# Refining a nanobody against a bacterial DUF2283 protein

The nanobody in this study covered a surface built mostly from β-strands, with a few adjoining loops, on a bacterial DUF2283 domain-containing protein. Isoleucine and leucine side chains lay there among negatively charged glutamates. All structures and binding outcomes described here were predicted by computation, and none was measured experimentally.

Target sequence: MMKVRYNREADIATLELNSKKIDHAQEAQNIIIHFSKDDEPVLLEILNASEFLTGITKATIRSTKEKAVKL

Starting nanobody: QVQLVETGGGLVQAGGSLRLSCAASGNISSIKIMGWFRQAPGKQRELVAAILSGGRTAYADSVKGRFTISRDNTKGSVYLQMNSLKPEDTAVYYCAAGKRGNFSGPWDYWGRGTQVTVSS

This is the structural model for those sequences.
């Protein structure tokens, strides 16, 4: 079962996808994906989460056509 | 088993600087993340700054731009440079380390803490 947590002081959102052991991580800007040894995603951490999620929310409510929103 | 020892705490005037150090000993190869937490009287312990073994850092919003975490991988040491200190930074600062390697924890090892007091 997927679990979601938010640390308000550090503005980090965490999505725990499963309970497997973390072996390595890959980072893209403010997103960190933690993987098992078999390259299965285990946990997602979103830094500066409030800004990131605000951008996604704006995109979902502002357009009937796909349009990039700058974060 | 890992032991963490903090040094560098003390009394400083507002606007001043302090540098905290944390030395890890024992099975330090198992550590994937190190960081600093703080706890003021009557408040919950909160994350201040953390650094992954790969170098990625995270900071509490209240300290961004003022505090810098760094580590010495060869010594198993982590440091917190604290600049532009404010009275609200007054707390016991704890070094912590985790085996899982994510900011959210769990954090498996904790130091005894060092007092930082910032006078107005």
């Amino acid at each position: 079962m997927m679990k979601v947590r938010y640390n308000r002081e550090a503005d980090i959102a965490t999505l725990e996808l499963n309970s497997k052991k973390i072996d390595h991580a890959q980072e893209a800007q403010n997103i960190i994906i933690h993987f098992s040894k078999d390259d299965e995603p285990v946990l997602l951490e979103i830094l500066n989460a409030s800004e990131f999620l605000t951008g996604i929310t704006k995109a979902t409510i502002r357009s009937t056509k796909e349009k990039a929103v700058k974060l | 088993q890992v032991q963490l020892v903090e040094t560098g705490g003390g009394l400083v005037q507002a606007g001043g600087s302090l540098r905290l150090s944390c030395a890890a000993s024992g099975n330090i190869s198992s550590i994937k993340i190190m960081g600093w937490f703080r706890q003021a009287p009557g408040k919950q312990r909160e994350l201040v700054a953390a650094i992954l073994s790969g170098g990625r850092t995270a900071y509490a919003d209240s300290v961004k731009g003022r505090f810098t975490i760094s580590r010495d991988n060869t010594k198993g040491s982590v440091y917190l440079q604290m600049n532009s200190l404010k009275p609200e930074d007054t707390a016991v600062y704890y070094c912590a380390a985790g085996k899982r390697g994510n900011f959210s924890g769990p954090w498996d090892y904790w130091g005894r803490g060092t007092q930082v007091t910032v006078s107005s």

Residues are numbered sequentially along each chain, without an antibody numbering scheme.

## CDR3 against the target's strands

At the start, the binder's third complementarity-determining loop, CDR3, met the strands through Arg100, Asn102, Phe103 and Ser104. In CDR2, Arg56 formed a salt bridge with target Glu27.

Trial 1, F103R, ranked far lower than the starting design. Binder Phe103 had rested against target Ile12, Ile32, Glu45 and Leu47, with a backbone hydrogen bond to Glu45. The variant could not be placed reliably on the target, probably because a charged side chain suited this largely nonpolar patch poorly.

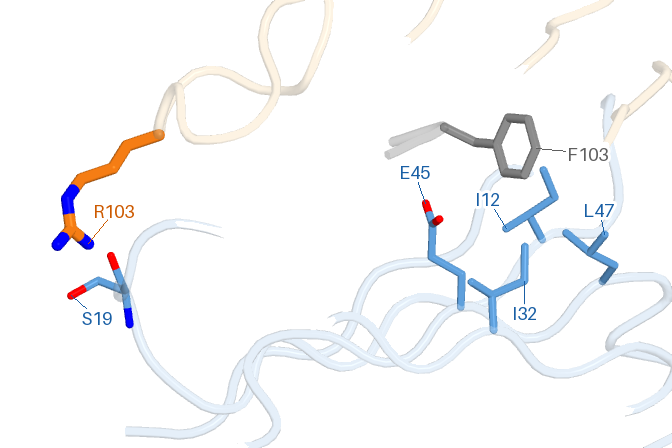
F103R laid onto the earlier pose, with the old side chain gray, the new one orange and target residues, including Ile12, Ile32 and Leu47, blue. These views use one predicted model apiece and draw its polar contacts as dashes; the text counts only contacts that most of the models share.

Trial 2, R100K/N102Y, gave a poorer predicted binder. Binder Arg100 had formed a salt bridge with target Glu16 and leaned on Ile22, while Asn102 touched target Leu43. Lysine preserved the charge and tyrosine added bulk, but no dependable pose emerged, and their effects could not be separated.

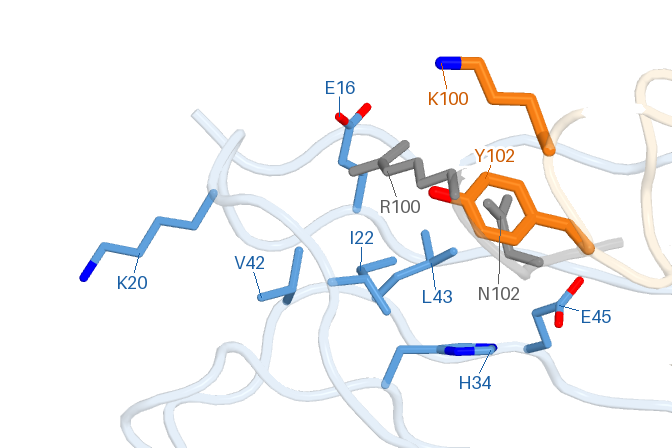
R100K/N102Y with target Glu16, Ile22, His34 and Leu43.

In trial 3, K32Y/F103R was predicted to be strongly deleterious. Binder Lys32, in CDR1, had only grazed target Ile22 and Asp23. The variant's placement was uncertain, as with F103R alone, so little could be learned about the tyrosine.

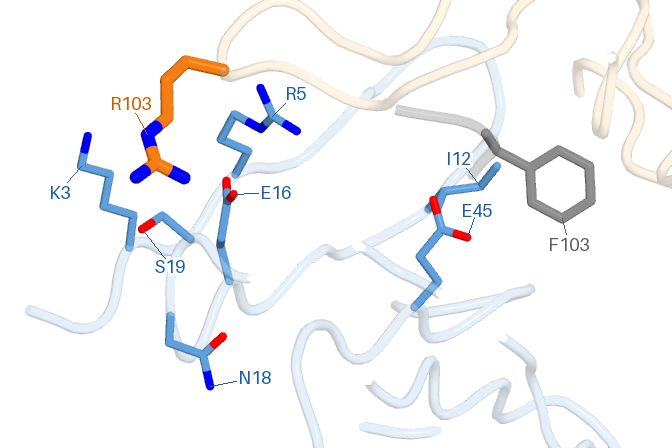
F103R from trial 3, laid onto the earlier pose near target Arg5, Ile12, Glu16 and Glu45.

Trial 4 combined F103R/S104T and ranked far lower. Binder Ser104 had lain against target Thr14, its backbone hydrogen-bonded to Glu45. Again there was no convincing pose, so the conservative change to threonine evidently could not offset the arginine.

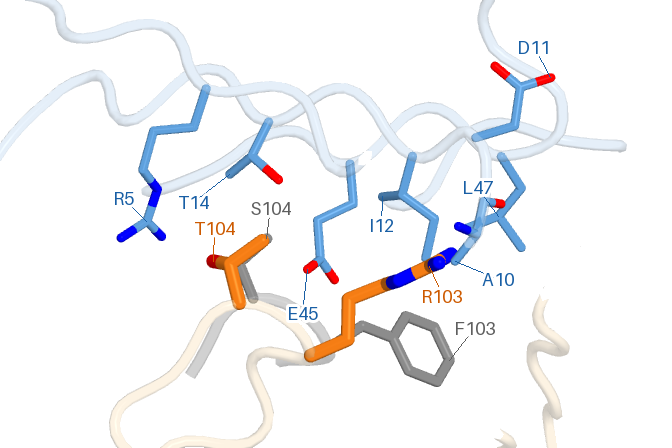
F103R/S104T laid onto the earlier pose near target Ile12, Thr14 and Glu45.

Trial 5, N102T, was predicted to be beneficial and became the current lead. Where binder Asn102 had touched target Leu43, threonine also reached His34 and Glu45. Its compact, β-branched side chain may have fitted the strand surface more closely.

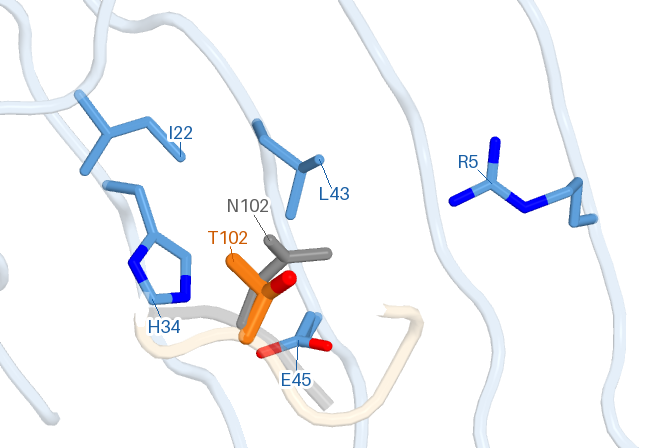
N102T with target His34, Leu43 and Glu45.

Trial 6 added S104D, which was predicted to be neutral and was not kept. In the current lead, binder Ser104 hydrogen-bonded to target Arg5. Aspartate made this a salt bridge and retained the contacts with target Thr14 and Glu45. The cost of stripping water from a carboxylate near Glu45 may have cancelled the gain.

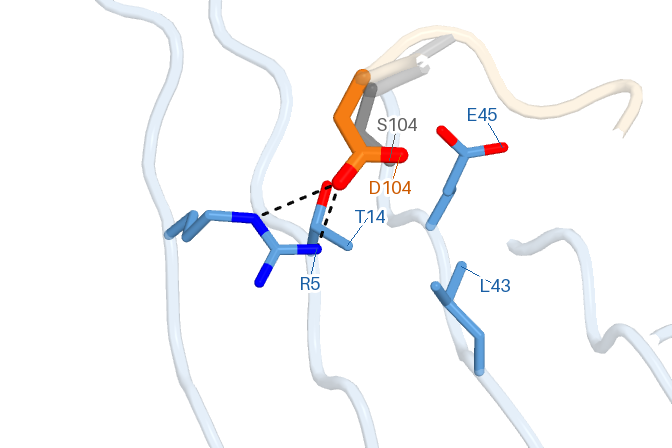
S104D with target Arg5, Thr14 and Glu45.

Trial 7, F103Y/S104R, produced a much poorer predicted binder. No trustworthy pose remained to show what became of the ring's packing or the serine's hydrogen bonds. A long, positive side chain near target Arg5 may have caused crowding or repulsion.

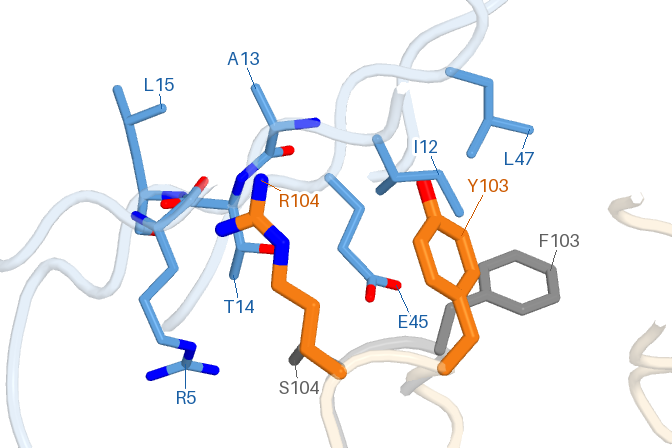
F103Y/S104R laid onto the earlier pose near target Arg5, Ile12, Thr14 and Glu45.

Trial 8 tested F103Y alone and ranked lower, though less severely, implying that S104R had added to the previous loss. Tyrosine kept phenylalanine's contacts with target Ile12, Ile32, Glu45 and Leu47, so these did not explain the drop. Its hydroxyl may have been costly to bury among nonpolar side chains.

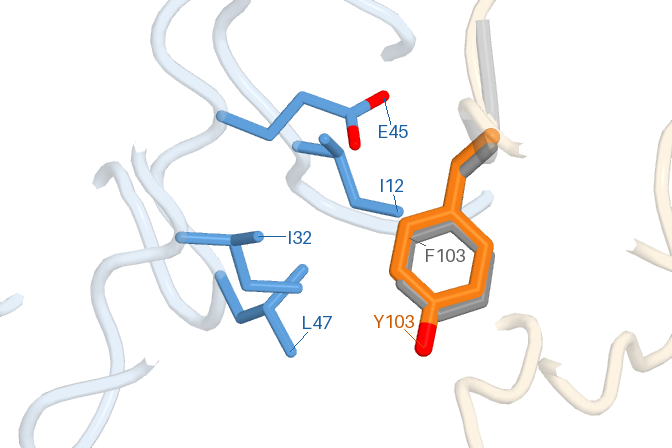
F103Y with target Ile12, Ile32, Glu45 and Leu47.

In trial 9, G101N was predicted to be deleterious. Both glycine and asparagine merely brushed target His34, offering no explanation. Glycine permits backbone angles that other residues resist, and the loop may have relied on that freedom.

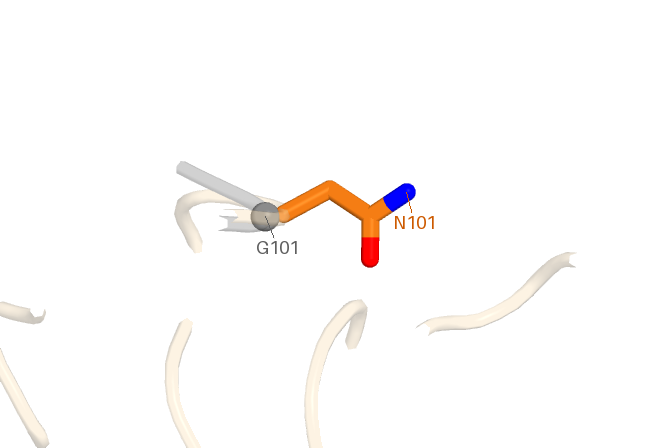
G101N, with no target residue close enough to be drawn.

## CDR2 and CDR3 around target Leu47 and Glu45

Trial 10, A58H/T102V, ranked higher and became the current lead. Binder Ala58 had scarcely reached target Ile12, whereas the larger histidine settled against target Leu47. Binder Val102, shaped like threonine but without its hydroxyl, retained contact with target Glu45 but not His34 or Leu43.

The pose also shifted. In the binder's framework, Gln44 met target Arg8, Arg45 formed a salt bridge with target Glu9, and Glu46 moved away from that same like-charged glutamate. Binder Arg56 lost a hydrogen bond to the backbone of target Gln29. Better charge pairing plausibly helped, but neither substitution could be credited alone.

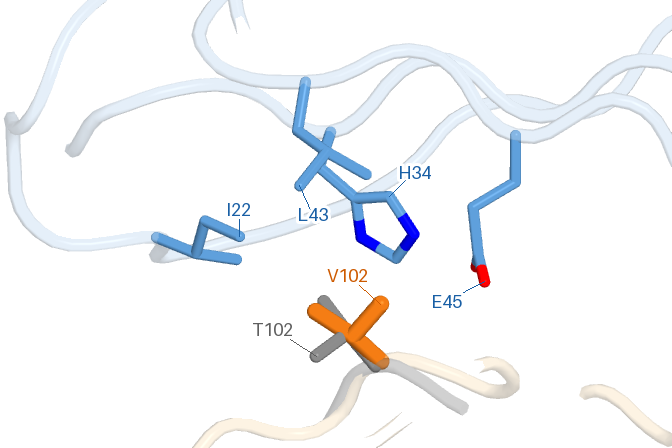
T102V with target Ile22, His34, Leu43 and Glu45.

Trial 11, H58F, gave a poorer predicted binder. Phenylalanine kept the contact with target Leu47 and added Ile12, while binder Ser104 gained a hydrogen bond to target Thr14. These gains left the loss unexplained, although histidine's smaller, more polar ring may have suited the site better.

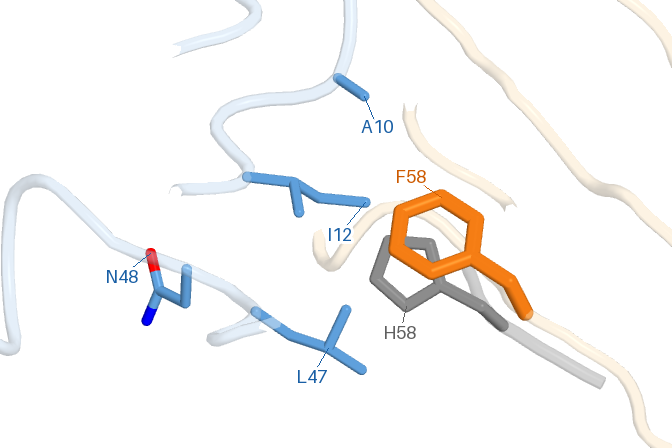
H58F with target Ala10, Ile12, Leu47 and Asn48.

In trial 12, F103W was predicted to be strongly deleterious. In the shifted pose, binder Phe103 lay against target Ile32 and Glu45. Tryptophan preserved those contacts and added target Leu47, and binder Val102 reached Leu43. The contacts did not reveal the cause, but the larger ring may have strained the fit.

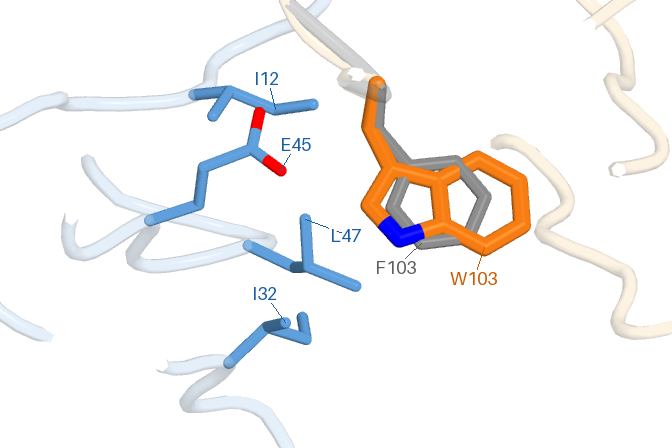
F103W with target Ile12, Ile32, Glu45 and Leu47.

Trial 13, G101V/F103Y, ranked lower. Binder Val101 only skimmed target Ile22 and His34, and Tyr103 traded packing against target Glu45 for Leu47. Binder Asp61 gained contact with target Asn48, but Arg100 lost both its salt bridge to Glu16 and its contact with Ile22. Valine may have reshaped the loop, although F103Y had already been unfavorable alone.

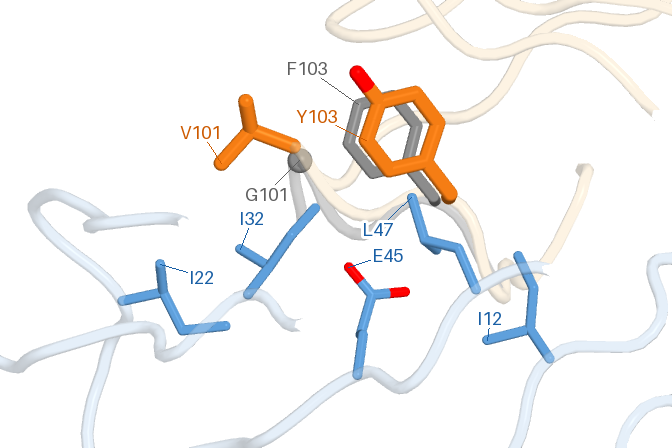
G101V/F103Y with target Ile22, Ile32, Glu45 and Leu47.

Trial 14, Y59N/F103Q, yielded a far poorer predicted binder. Binder Tyr59 had made only glancing contact with target Asn48, whereas Phe103 had lain directly on the strands. The variant had no reliable pose. Replacing that ring with polar glutamine was the likelier cause, though it was not tested separately.

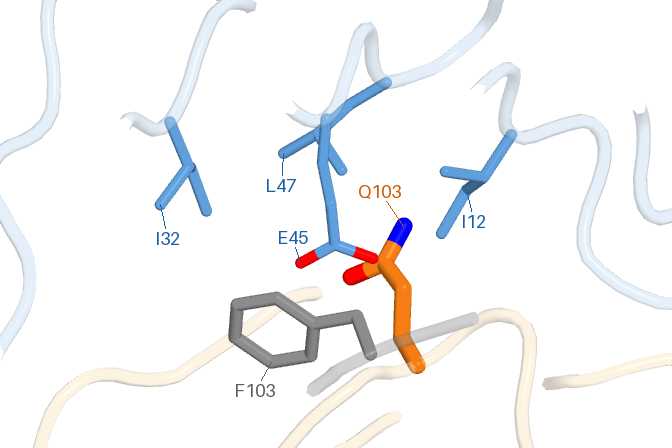
F103Q laid onto the earlier pose near target Ile12, Ile32, Glu45 and Leu47.

In trial 15, Y59F was predicted to be neutral and was not carried forward. Removing the hydroxyl ended the faint contact with target Asn48, which had apparently contributed little.

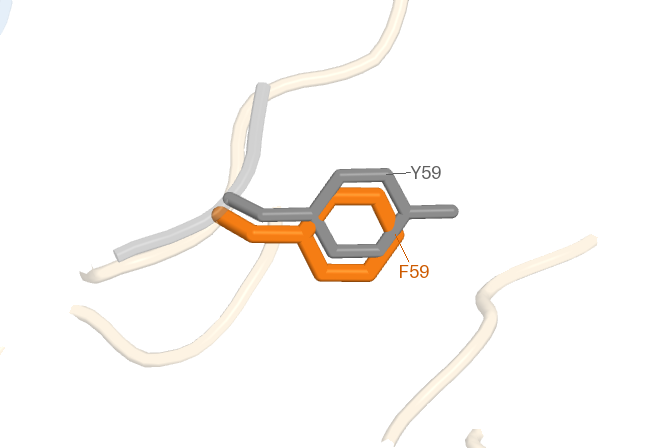
Y59F, with no target residue near enough to be drawn.

## CDR3 near target Glu16 and Ile32

Trial 16, R100S, ranked lower. The short serine lost arginine's salt bridge with target Glu16 and its packing against Ile22. Binder Phe103 also stopped packing against target Glu45, while Val102 gained Leu43. The position seemed to benefit from both reach and positive charge.

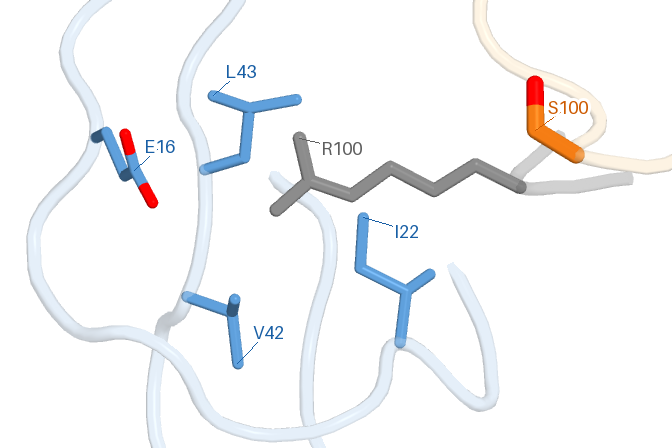
R100S with target Glu16, Ile22, Val42 and Leu43.

Trial 17, F103V/S104D, was predicted to be deleterious. Binder Val103 kept the backbone hydrogen bond but packed against target Ile12 in place of Ile32 and Glu45. Binder Asp104 gave up serine's contact with Ile12 and side-chain bond to Glu45, gaining a salt bridge with target Arg5 and hydrogen bonds to Asn7 and Thr14. These polar gains apparently could not make up for the missing ring.

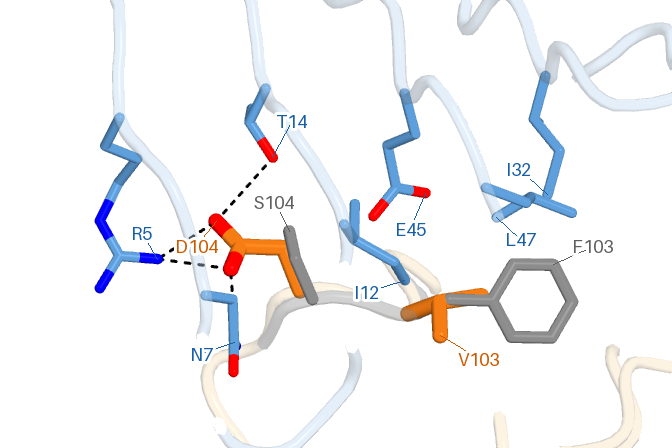
F103V/S104D with target Arg5, Asn7, Ile12, Thr14 and Glu45.

Trial 18 applied F103Y to the current lead and ranked lower. Contacts with target Ile32 and Glu45 were unchanged and gave no explanation. As in trial 8, the added hydroxyl itself appeared to carry a cost.

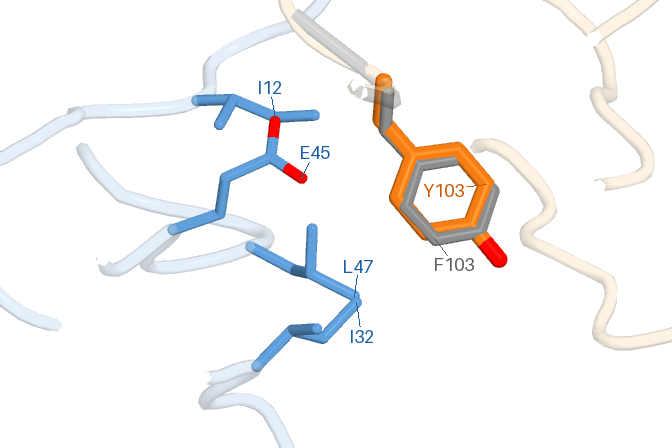
F103Y in trial 18, with target Ile12, Ile32, Glu45 and Leu47.

## The CDR2 margin

Trial 19, L52M/Y59K, gave a better predicted binder and became the current lead. Binder Leu52 had made no persistent contact, whereas the flexible methionine lightly touched target His34 and Glu45. Binder Lys59 lost tyrosine's faint contact with target Asn48. Such small changes did not account for the gain. Positive charge near an acidic surface may have helped, but neither substitution was tested alone.

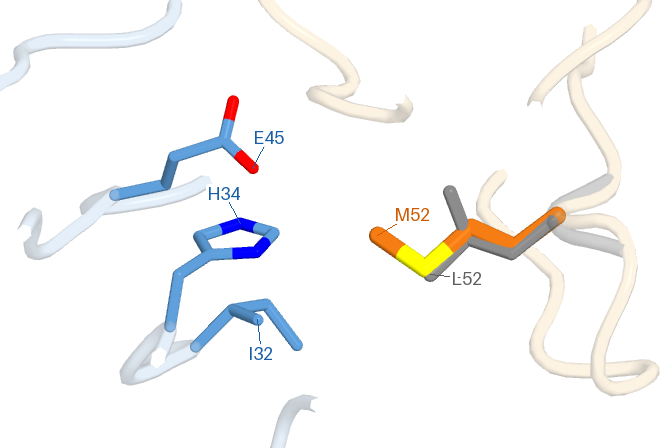
L52M with target Ile32, His34 and Glu45.

## The whole interface

The best design came from trial 19. It carried L52M/A58H/Y59K/N102V relative to the start, ranked far higher than the start, and had a confidently predicted interface.

Final nanobody: QVQLVETGGGLVQAGGSLRLSCAASGNISSIKIMGWFRQAPGKQRELVAAIMSGGRTHKADSVKGRFTISRDNTKGSVYLQMNSLKPEDTAVYYCAAGKRGVFSGPWDYWGRGTQVTVSS

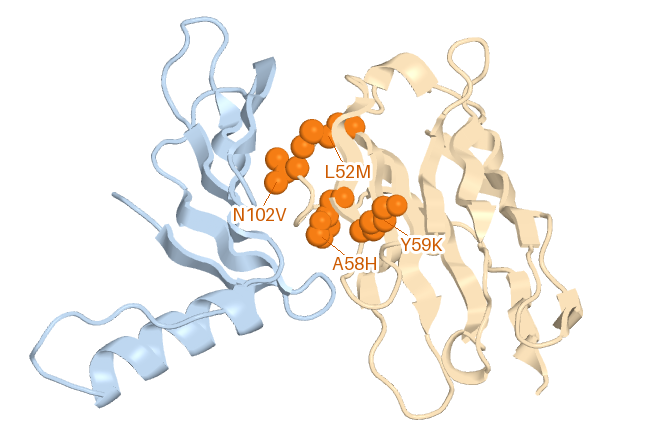
The final complex, with the target pale blue, the binder pale orange and side chains that differ from the start as orange spheres.

The predictions favored a binder anchored by CDR3. Phenylalanine at 103, against target Ile32 and Glu45, outranked every variant that replaced it. Around it, they favored arginine at 100 to reach target Glu16, glycine at 101, and a compact β-branched residue at 102 beside target Leu43 and Glu45. A small polar residue suited 104, where serine hydrogen-bonded to target Glu45 and, through its backbone, to Asn7.

Outside CDR3, the favored design paired binder Arg45 with target Glu9 and binder Arg56 with target Glu27, although neither arginine was varied. Histidine was preferred to phenylalanine at 58, against target Leu47, and binder Met52 and Lys59 were favored as a pair. The predictions argued against charge, added polarity or a different size at binder position 103, and against shortening Arg100, replacing Gly101 or placing arginine at 104.